# Designing a minibinder for peptidyl-prolyl cis-trans isomerase C

Target, peptidyl-prolyl cis-trans isomerase C: MSQISAQHILVDHEYEITDLLKKIEEGKTFEELARDYSNCPSGKDGGSLGSFGKGMMVKPFEQAAFALKVGEVSGAVRTQFGYHLIKRTA

Starting minibinder, 94 residues: DKEFERLARILLRRIFRELVRLNPDNPKSARELFNANYDKLYDTLAYYYRKNKRELKKMGVISKKKLKRLVKKRMKRIAKKSVIELGLFMNPDQ

The predicted pose of the binder on its target:
């Protein structure tokens, strides 16, 4: 079973994801955006969730994360918890 | 720090109970997830405890009683957010 590693930022509204993507285009790092904007405590660690395989995460998150190439950042990903921006790191 | 240790034990117990509530059909899975993440949860609580205490002092909270109450209130929110984030891992069948 293959595993990937990812970071995420959880926010309440989809438009906040659009704003984050603009900030990334402007040169902000994913890690500083996670620290500054994520609703999740992992924000202090750049949003790191560590490594996980298929079957370990809620489906919308899993589907989006496994579709990313290493280094790629997702669009808005909706889960029951809000809207995520996901970056695959390995 | 004895105050942090007492608060952390209360919050970690609450995090565990909430993880069980989110997966009532498989409490063994909730325990495994909690155990696998215990050290990270503890470190996260320690980090935010120090950060929130420092921030509240900078905002002018000098009463020890008020500081403890406000730190506890902020840390309850951190615990709730920790449950949410671990919830990403709990329900492959949901």
């Amino acid at each position: 079973m293959s595993q990937i590693s990812a970071q995420h930022i959880l926010v309440d509204h989809e438009y906040e994801i659009t704003d984050l993507l603009k900030k990334i285009e402007e040169g902000k790092t994913f890690e500083e955006l996670a620290r500054d904007y994520s609703n999740c405590p992992s924000g202090k660690d750049g949003g790191s969730l560590g490594s996980f395989g298929k079957g370990m995460m809620v489906k919308p998150f899993e589907q989006a994360a496994f579709a990313l190439k290493v280094g790629e950042v997702s669009g808005a990903v909706r889960t029951q918890f809000g809207y995520h921006l996901i970056k695959r790191t390995a | 720090d004895k105050e942090f240790e007492r608060l952390a034990r209360i919050l970690l117990r609450r995090i565990f109970r909430e993880l069980v509530r989110l997966n009532p059909d498989n409490p063994k899975s909730a325990r495994e997830l909690f155990n696998a993440n215990y050290d990270k949860l503890y470190d996260t609580l320690a980090y935010y405890y120090r950060k929130n205490k420092r921030e509240l002092k900078k905002m002018g909270v000098i009463s020890k009683k008020k500081l403890k109450r406000l730190v506890k209130k902020r840390m309850k929110r951190i615990a709730k957010k920790s449950v949410i984030e671990l919830g990403l891992f709990m329900n492959p069948d949901q």

The binder's helix 2 lies against target P41, K44 and S48. Its helix 3 meets the target's polar H8 and S42 and a largely nonpolar surface that includes L49, F52, M57, F61 and F81.

All structures and binding effects here come from computation, not experiment. Each variant is made from and compared with the reference, the best design so far.

## Helix 3 and an outlying loop

Binder F89 rests against target L49, F52 and M57. What does F89->W do?

Result: The variant is predicted to bind more weakly and is set aside. W89 keeps those partners and adds target M56, while binder L88 gains target M57. These added contacts do not explain the loss.

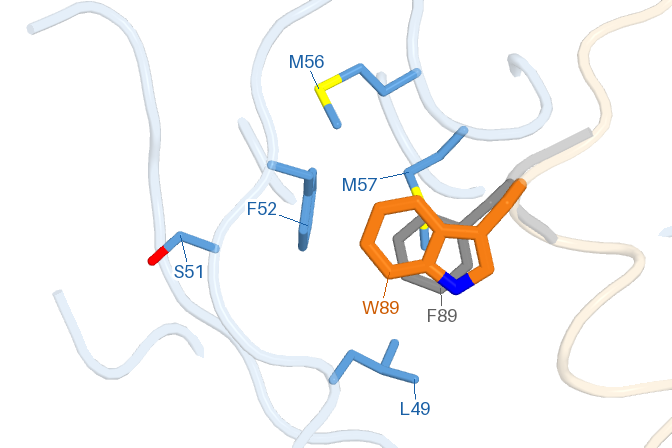
F89->W, with the old side chain gray, the new one orange, and target L49, S51, F52, M56 and M57 blue. Only one of the repeated predictions is pictured each time, with dashes for its possible hydrogen bonds; some don't hold up in repeat predictions, and the text doesn't count them.

Binder I84 touches target F81. How does I84->T fare?

Result: Predicted binding is about the same, and I84 stays. Threonine still reaches target F81, perhaps because it shares isoleucine's branched shape.

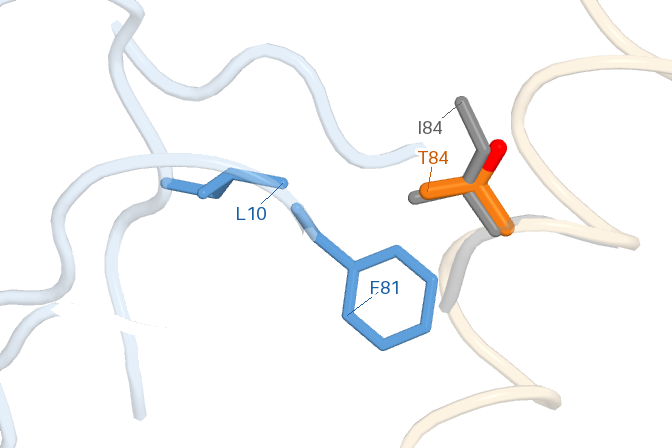
I84->T beside target L10 and F81.

Binder N26 sits in a loop with no lasting target contact. Does N26->Q matter?

Result: The mutation is expected to hurt, so N26 remains. Q26 has no steady partner either, leaving the cause unclear.

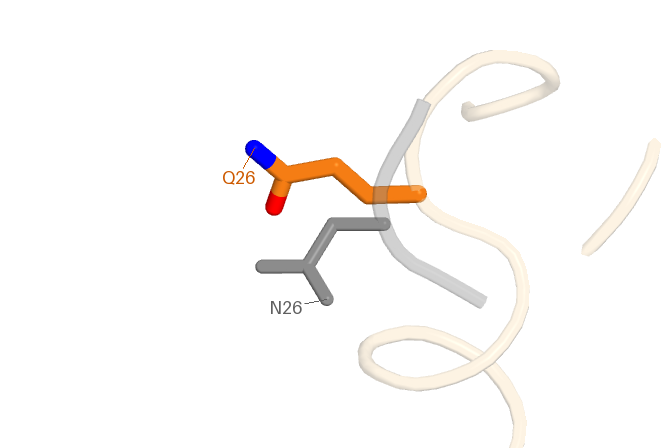
N26->Q, with no target residue close enough to show.

## The contact faces of helices 2 and 3

Binder Y48, on helix 2, leans on target P41 and K44 and hydrogen-bonds to the P41 backbone. What follows from Y48->M?

Result: The modelled interaction gets far weaker, and Y48 stays. No reliable bound arrangement emerges, plausibly because methionine lacks both the flat ring and its hydrogen-bonding hydroxyl.

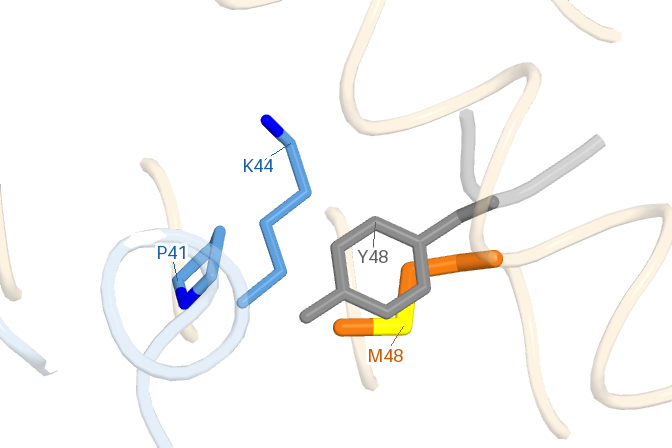
Y48->M beside target P41 and K44.

On helix 3, binder I78 grazes target P41. Binder E85 hydrogen-bonds to target H8 and S42, including the S42 backbone, and nestles against C40, P41, S42 and L49. What about I78->V together with E85->A?

Result: The pair is computed to be strongly unfavorable and is dropped. The binder cannot be placed with confidence. Losing glutamate's hydrogen bonds is a likely cause, but neither mutation is tested alone.

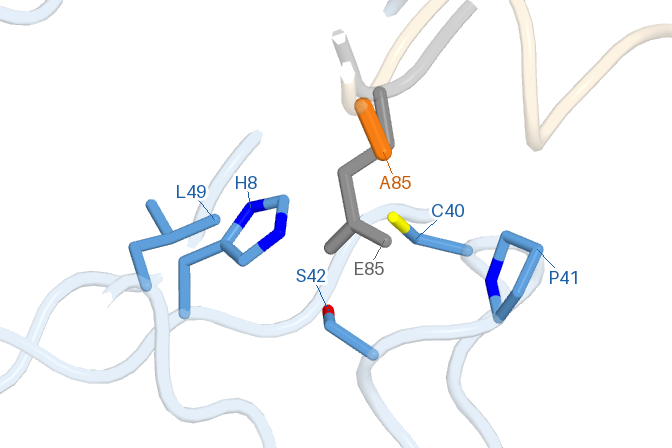
E85->A among target H8, C40, P41, S42 and L49.

Binder F89 presents its ring to target L49, F52 and M57. How does F89->I compare?

Result: Much weaker binding is predicted, so the reference stands. The complex becomes uncertain, suggesting that a shorter, branched side chain cannot cover this patch as a ring does.

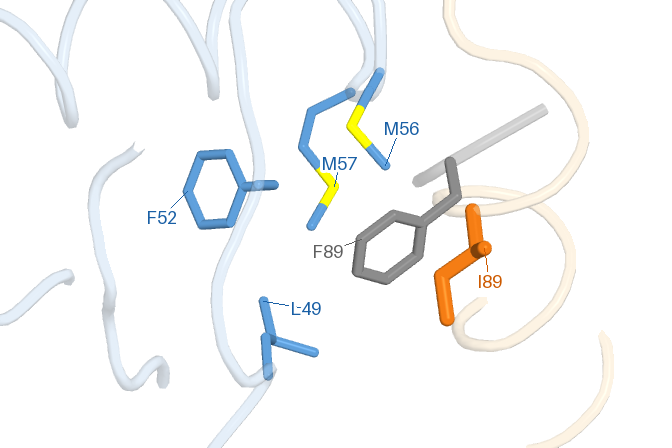
F89->I beside target L49, F52, M56 and M57.

Binder L88, on helix 3, sits against target F61, F81 and H84, and its backbone hydrogen-bonds to that of target V58. What happens with L88->Q?

Result: This is expected to hurt greatly and is not kept. No dependable fit appears, probably because a polar amide is costly to bury among these rings.

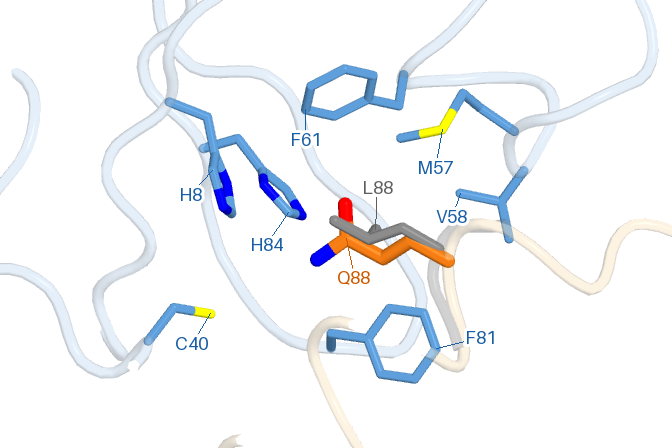
L88->Q amid target residues including V58, F61, F81 and H84.

Binder N37, on helix 2, has no steady target partner, while binder F89 meets target L49, F52 and M57. What do N37->H and F89->W do together?

Result: The variant is predicted to bind more tightly and becomes the reference, carrying both mutations forward. W89 again adds target M56, and H37 makes no lasting contact. Since F89->W alone is unfavorable, H37 appears to help when W89 is present, although the contacts do not show how.

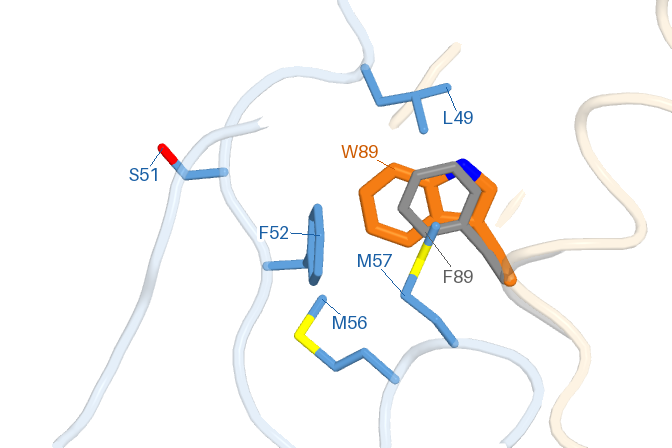
F89->W in the double variant, beside target L49, S51, F52, M56 and M57.

## Helix 3 near target H8 and F81

Binder I84 still touches target F81. What does I84->T do in this reference?

Result: Here the modelled interaction gets weaker, and I84 stays. T84 retains the contact, so the contacts do not explain why this mutation is neutral in the starting design but costly here.

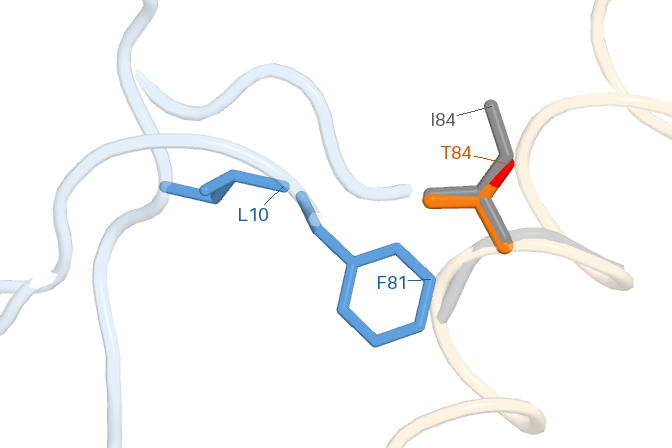
I84->T next to target L10 and F81.

Binder E85 hydrogen-bonds to target H8 and S42. How does E85->S fare?

Result: Predicted binding falls sharply, and the mutation is discarded. The binder has no convincing placement. Serine can form hydrogen bonds, but it is uncharged and probably too short to reach both partners.

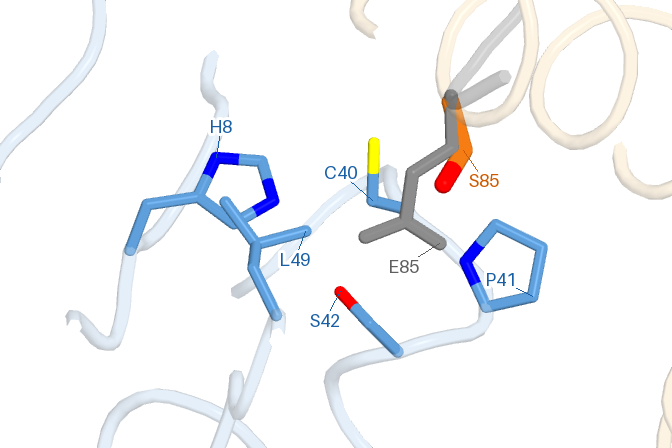
E85->S among target H8, C40, P41, S42 and L49.

Binder L88 now touches target L49 as well as F61, F81 and H84. What comes of L88->S?

Result: It is computed to be highly unfavorable, so L88 remains. The bound structure is uncertain, but small, polar serine would presumably leave this nonpolar pocket unfilled.

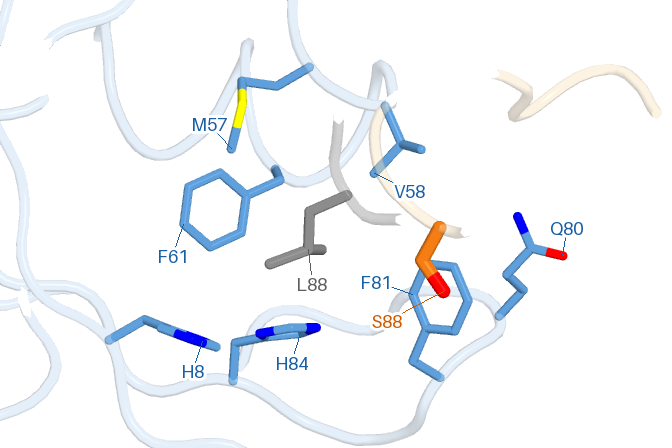
L88->S laid onto the earlier design's pose, near target V58, F61, F81 and H84.

Binder I84 contacts target F81 from within helix 3. What is the effect of I84->P?

Result: The variant is predicted to bind more weakly and is dropped. P84 still touches target F81, but binder E85 loses target P41 and binder K81 gains target N39. Proline may distort the helix and shift these neighbors.

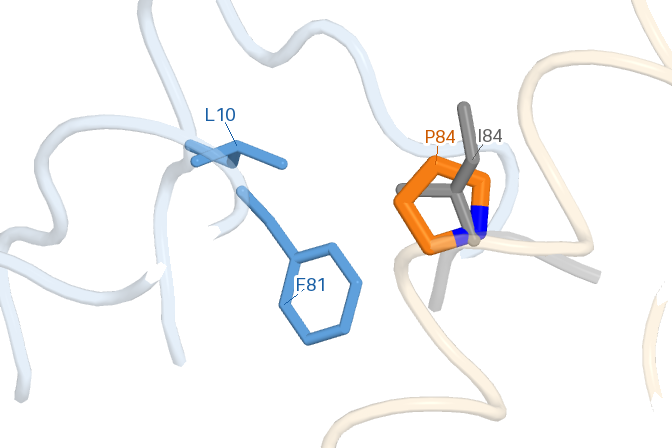
I84->P beside target L10 and F81.

At the same binder position, facing target F81, what does I84->V do?

Result: The modelled interaction is essentially unchanged, and the reference keeps I84. Valine preserves the contact, so isoleucine's extra carbon seems to add little.

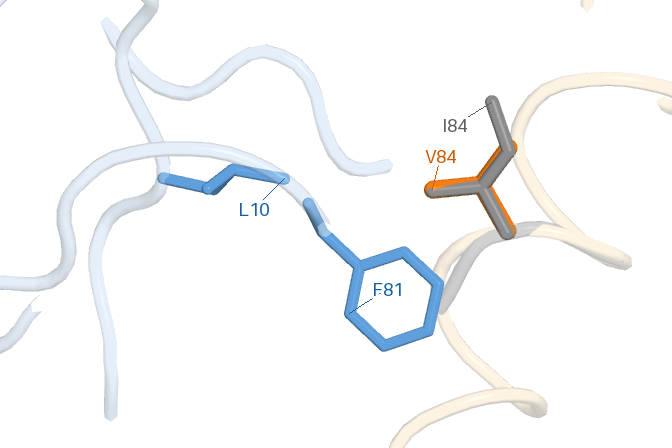
I84->V beside target L10 and F81.

## The binder's framework and the target's aromatic pocket

Binder F16, on helix 1, makes no sustained target contact. How does F16->E fare?

Result: The mutation is expected to help and joins the reference. E16 has no steady target partner either, and binder E85 loses its packing against target S42. These contacts do not account for the gain.

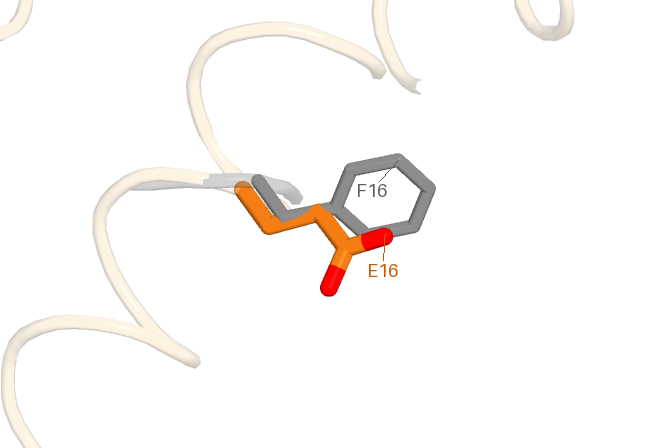
F16->E, with no target residue near enough to draw.

Binder Y48 engages target P41 and K44, while binder L88 now touches target L49, M57, F61, F81 and H84. What happens with Y48->E plus L88->F?

Result: Far weaker binding is predicted, and neither mutation is kept. No trustworthy complex emerges. Glutamate may forfeit tyrosine's packing and hydrogen bond, and phenylalanine may crowd the pocket, but their effects cannot be separated.

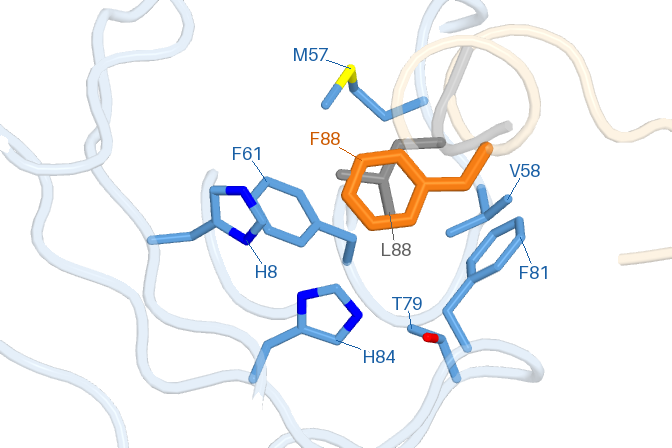
L88->F amid target residues including M57, V58, F61, F81 and H84.

Binder L88 occupies that pocket while holding its backbone hydrogen bond to target V58. What about L88->D?

Result: The change is computed to be very unfavorable, so L88 stays. The binder's position is unresolved, consistent with the cost of burying a charge in mostly nonpolar surroundings.

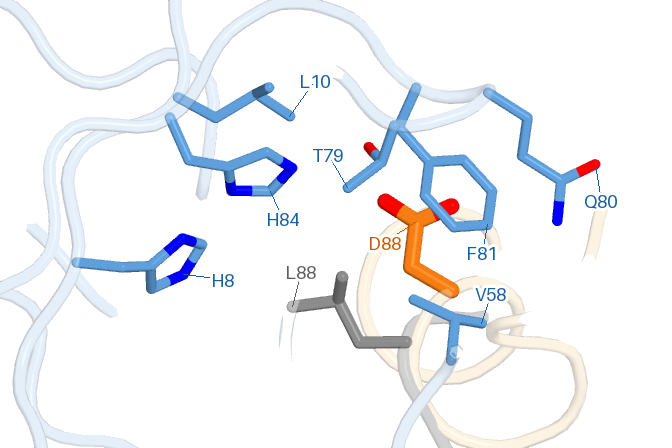
L88->D laid onto the earlier design's pose, near target H8, V58, F81 and H84.

Binder L33, on helix 2, has no persistent target contact. What does L33->V do?

Result: The modelled interaction gets stronger, making this variant the reference. V33 also lacks a steady target partner, but in the binder's tail N91 now packs against target G55, and binder D93 forms a salt bridge with target K59. Binder L88 loses target L49. The smaller side chain may act indirectly, by changing how the binder settles.

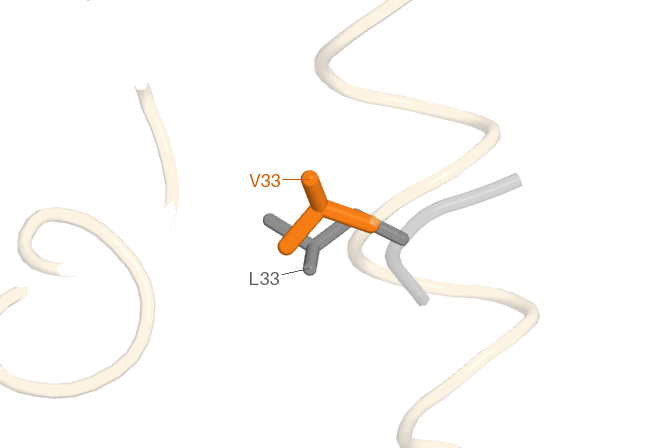
L33->V, with no target residue close enough to appear.

## The whole interface

The best design carries F16->E, L33->V, N37->H and F89->W, and is predicted to bind far more tightly than the start.

Final sequence: DKEFERLARILLRRIERELVRLNPDNPKSAREVFNAHYDKLYDTLAYYYRKNKRELKKMGVISKKKLKRLVKKRMKRIAKKSVIELGLWMNPDQ

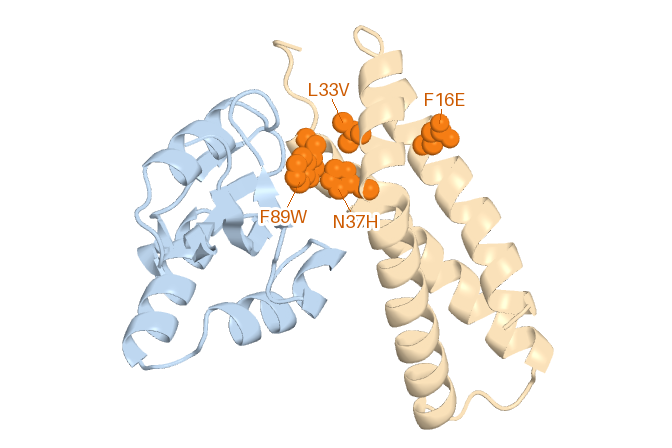
The final complex, with the target pale blue, the binder pale orange, and side chains that differ from the start as orange spheres.

The predictions favor an interface built on binder positions 48, 85, 88 and 89. Tyrosine suits 48, offering a ring to target P41 and K44 and a hydrogen bond to the P41 backbone. Glutamate at 85 reaches target H8 and S42, and leucine at 88 fits among target F61, F81 and H84. Position 89 favors an aromatic ring against target L49, F52 and M57, with tryptophan coming out ahead only alongside binder H37.

At binder position 84, isoleucine and valine serve about equally against target F81. The predictions also favor binder E16 and V33, which lack steady target contacts, and the best design's tail reaches target G55, M56 and K59. They argue against polar or charged residues at 88, short side chains at 85, loss of the ring at 48 or 89, and proline at 84, where threonine's effect depends on the rest of the binder.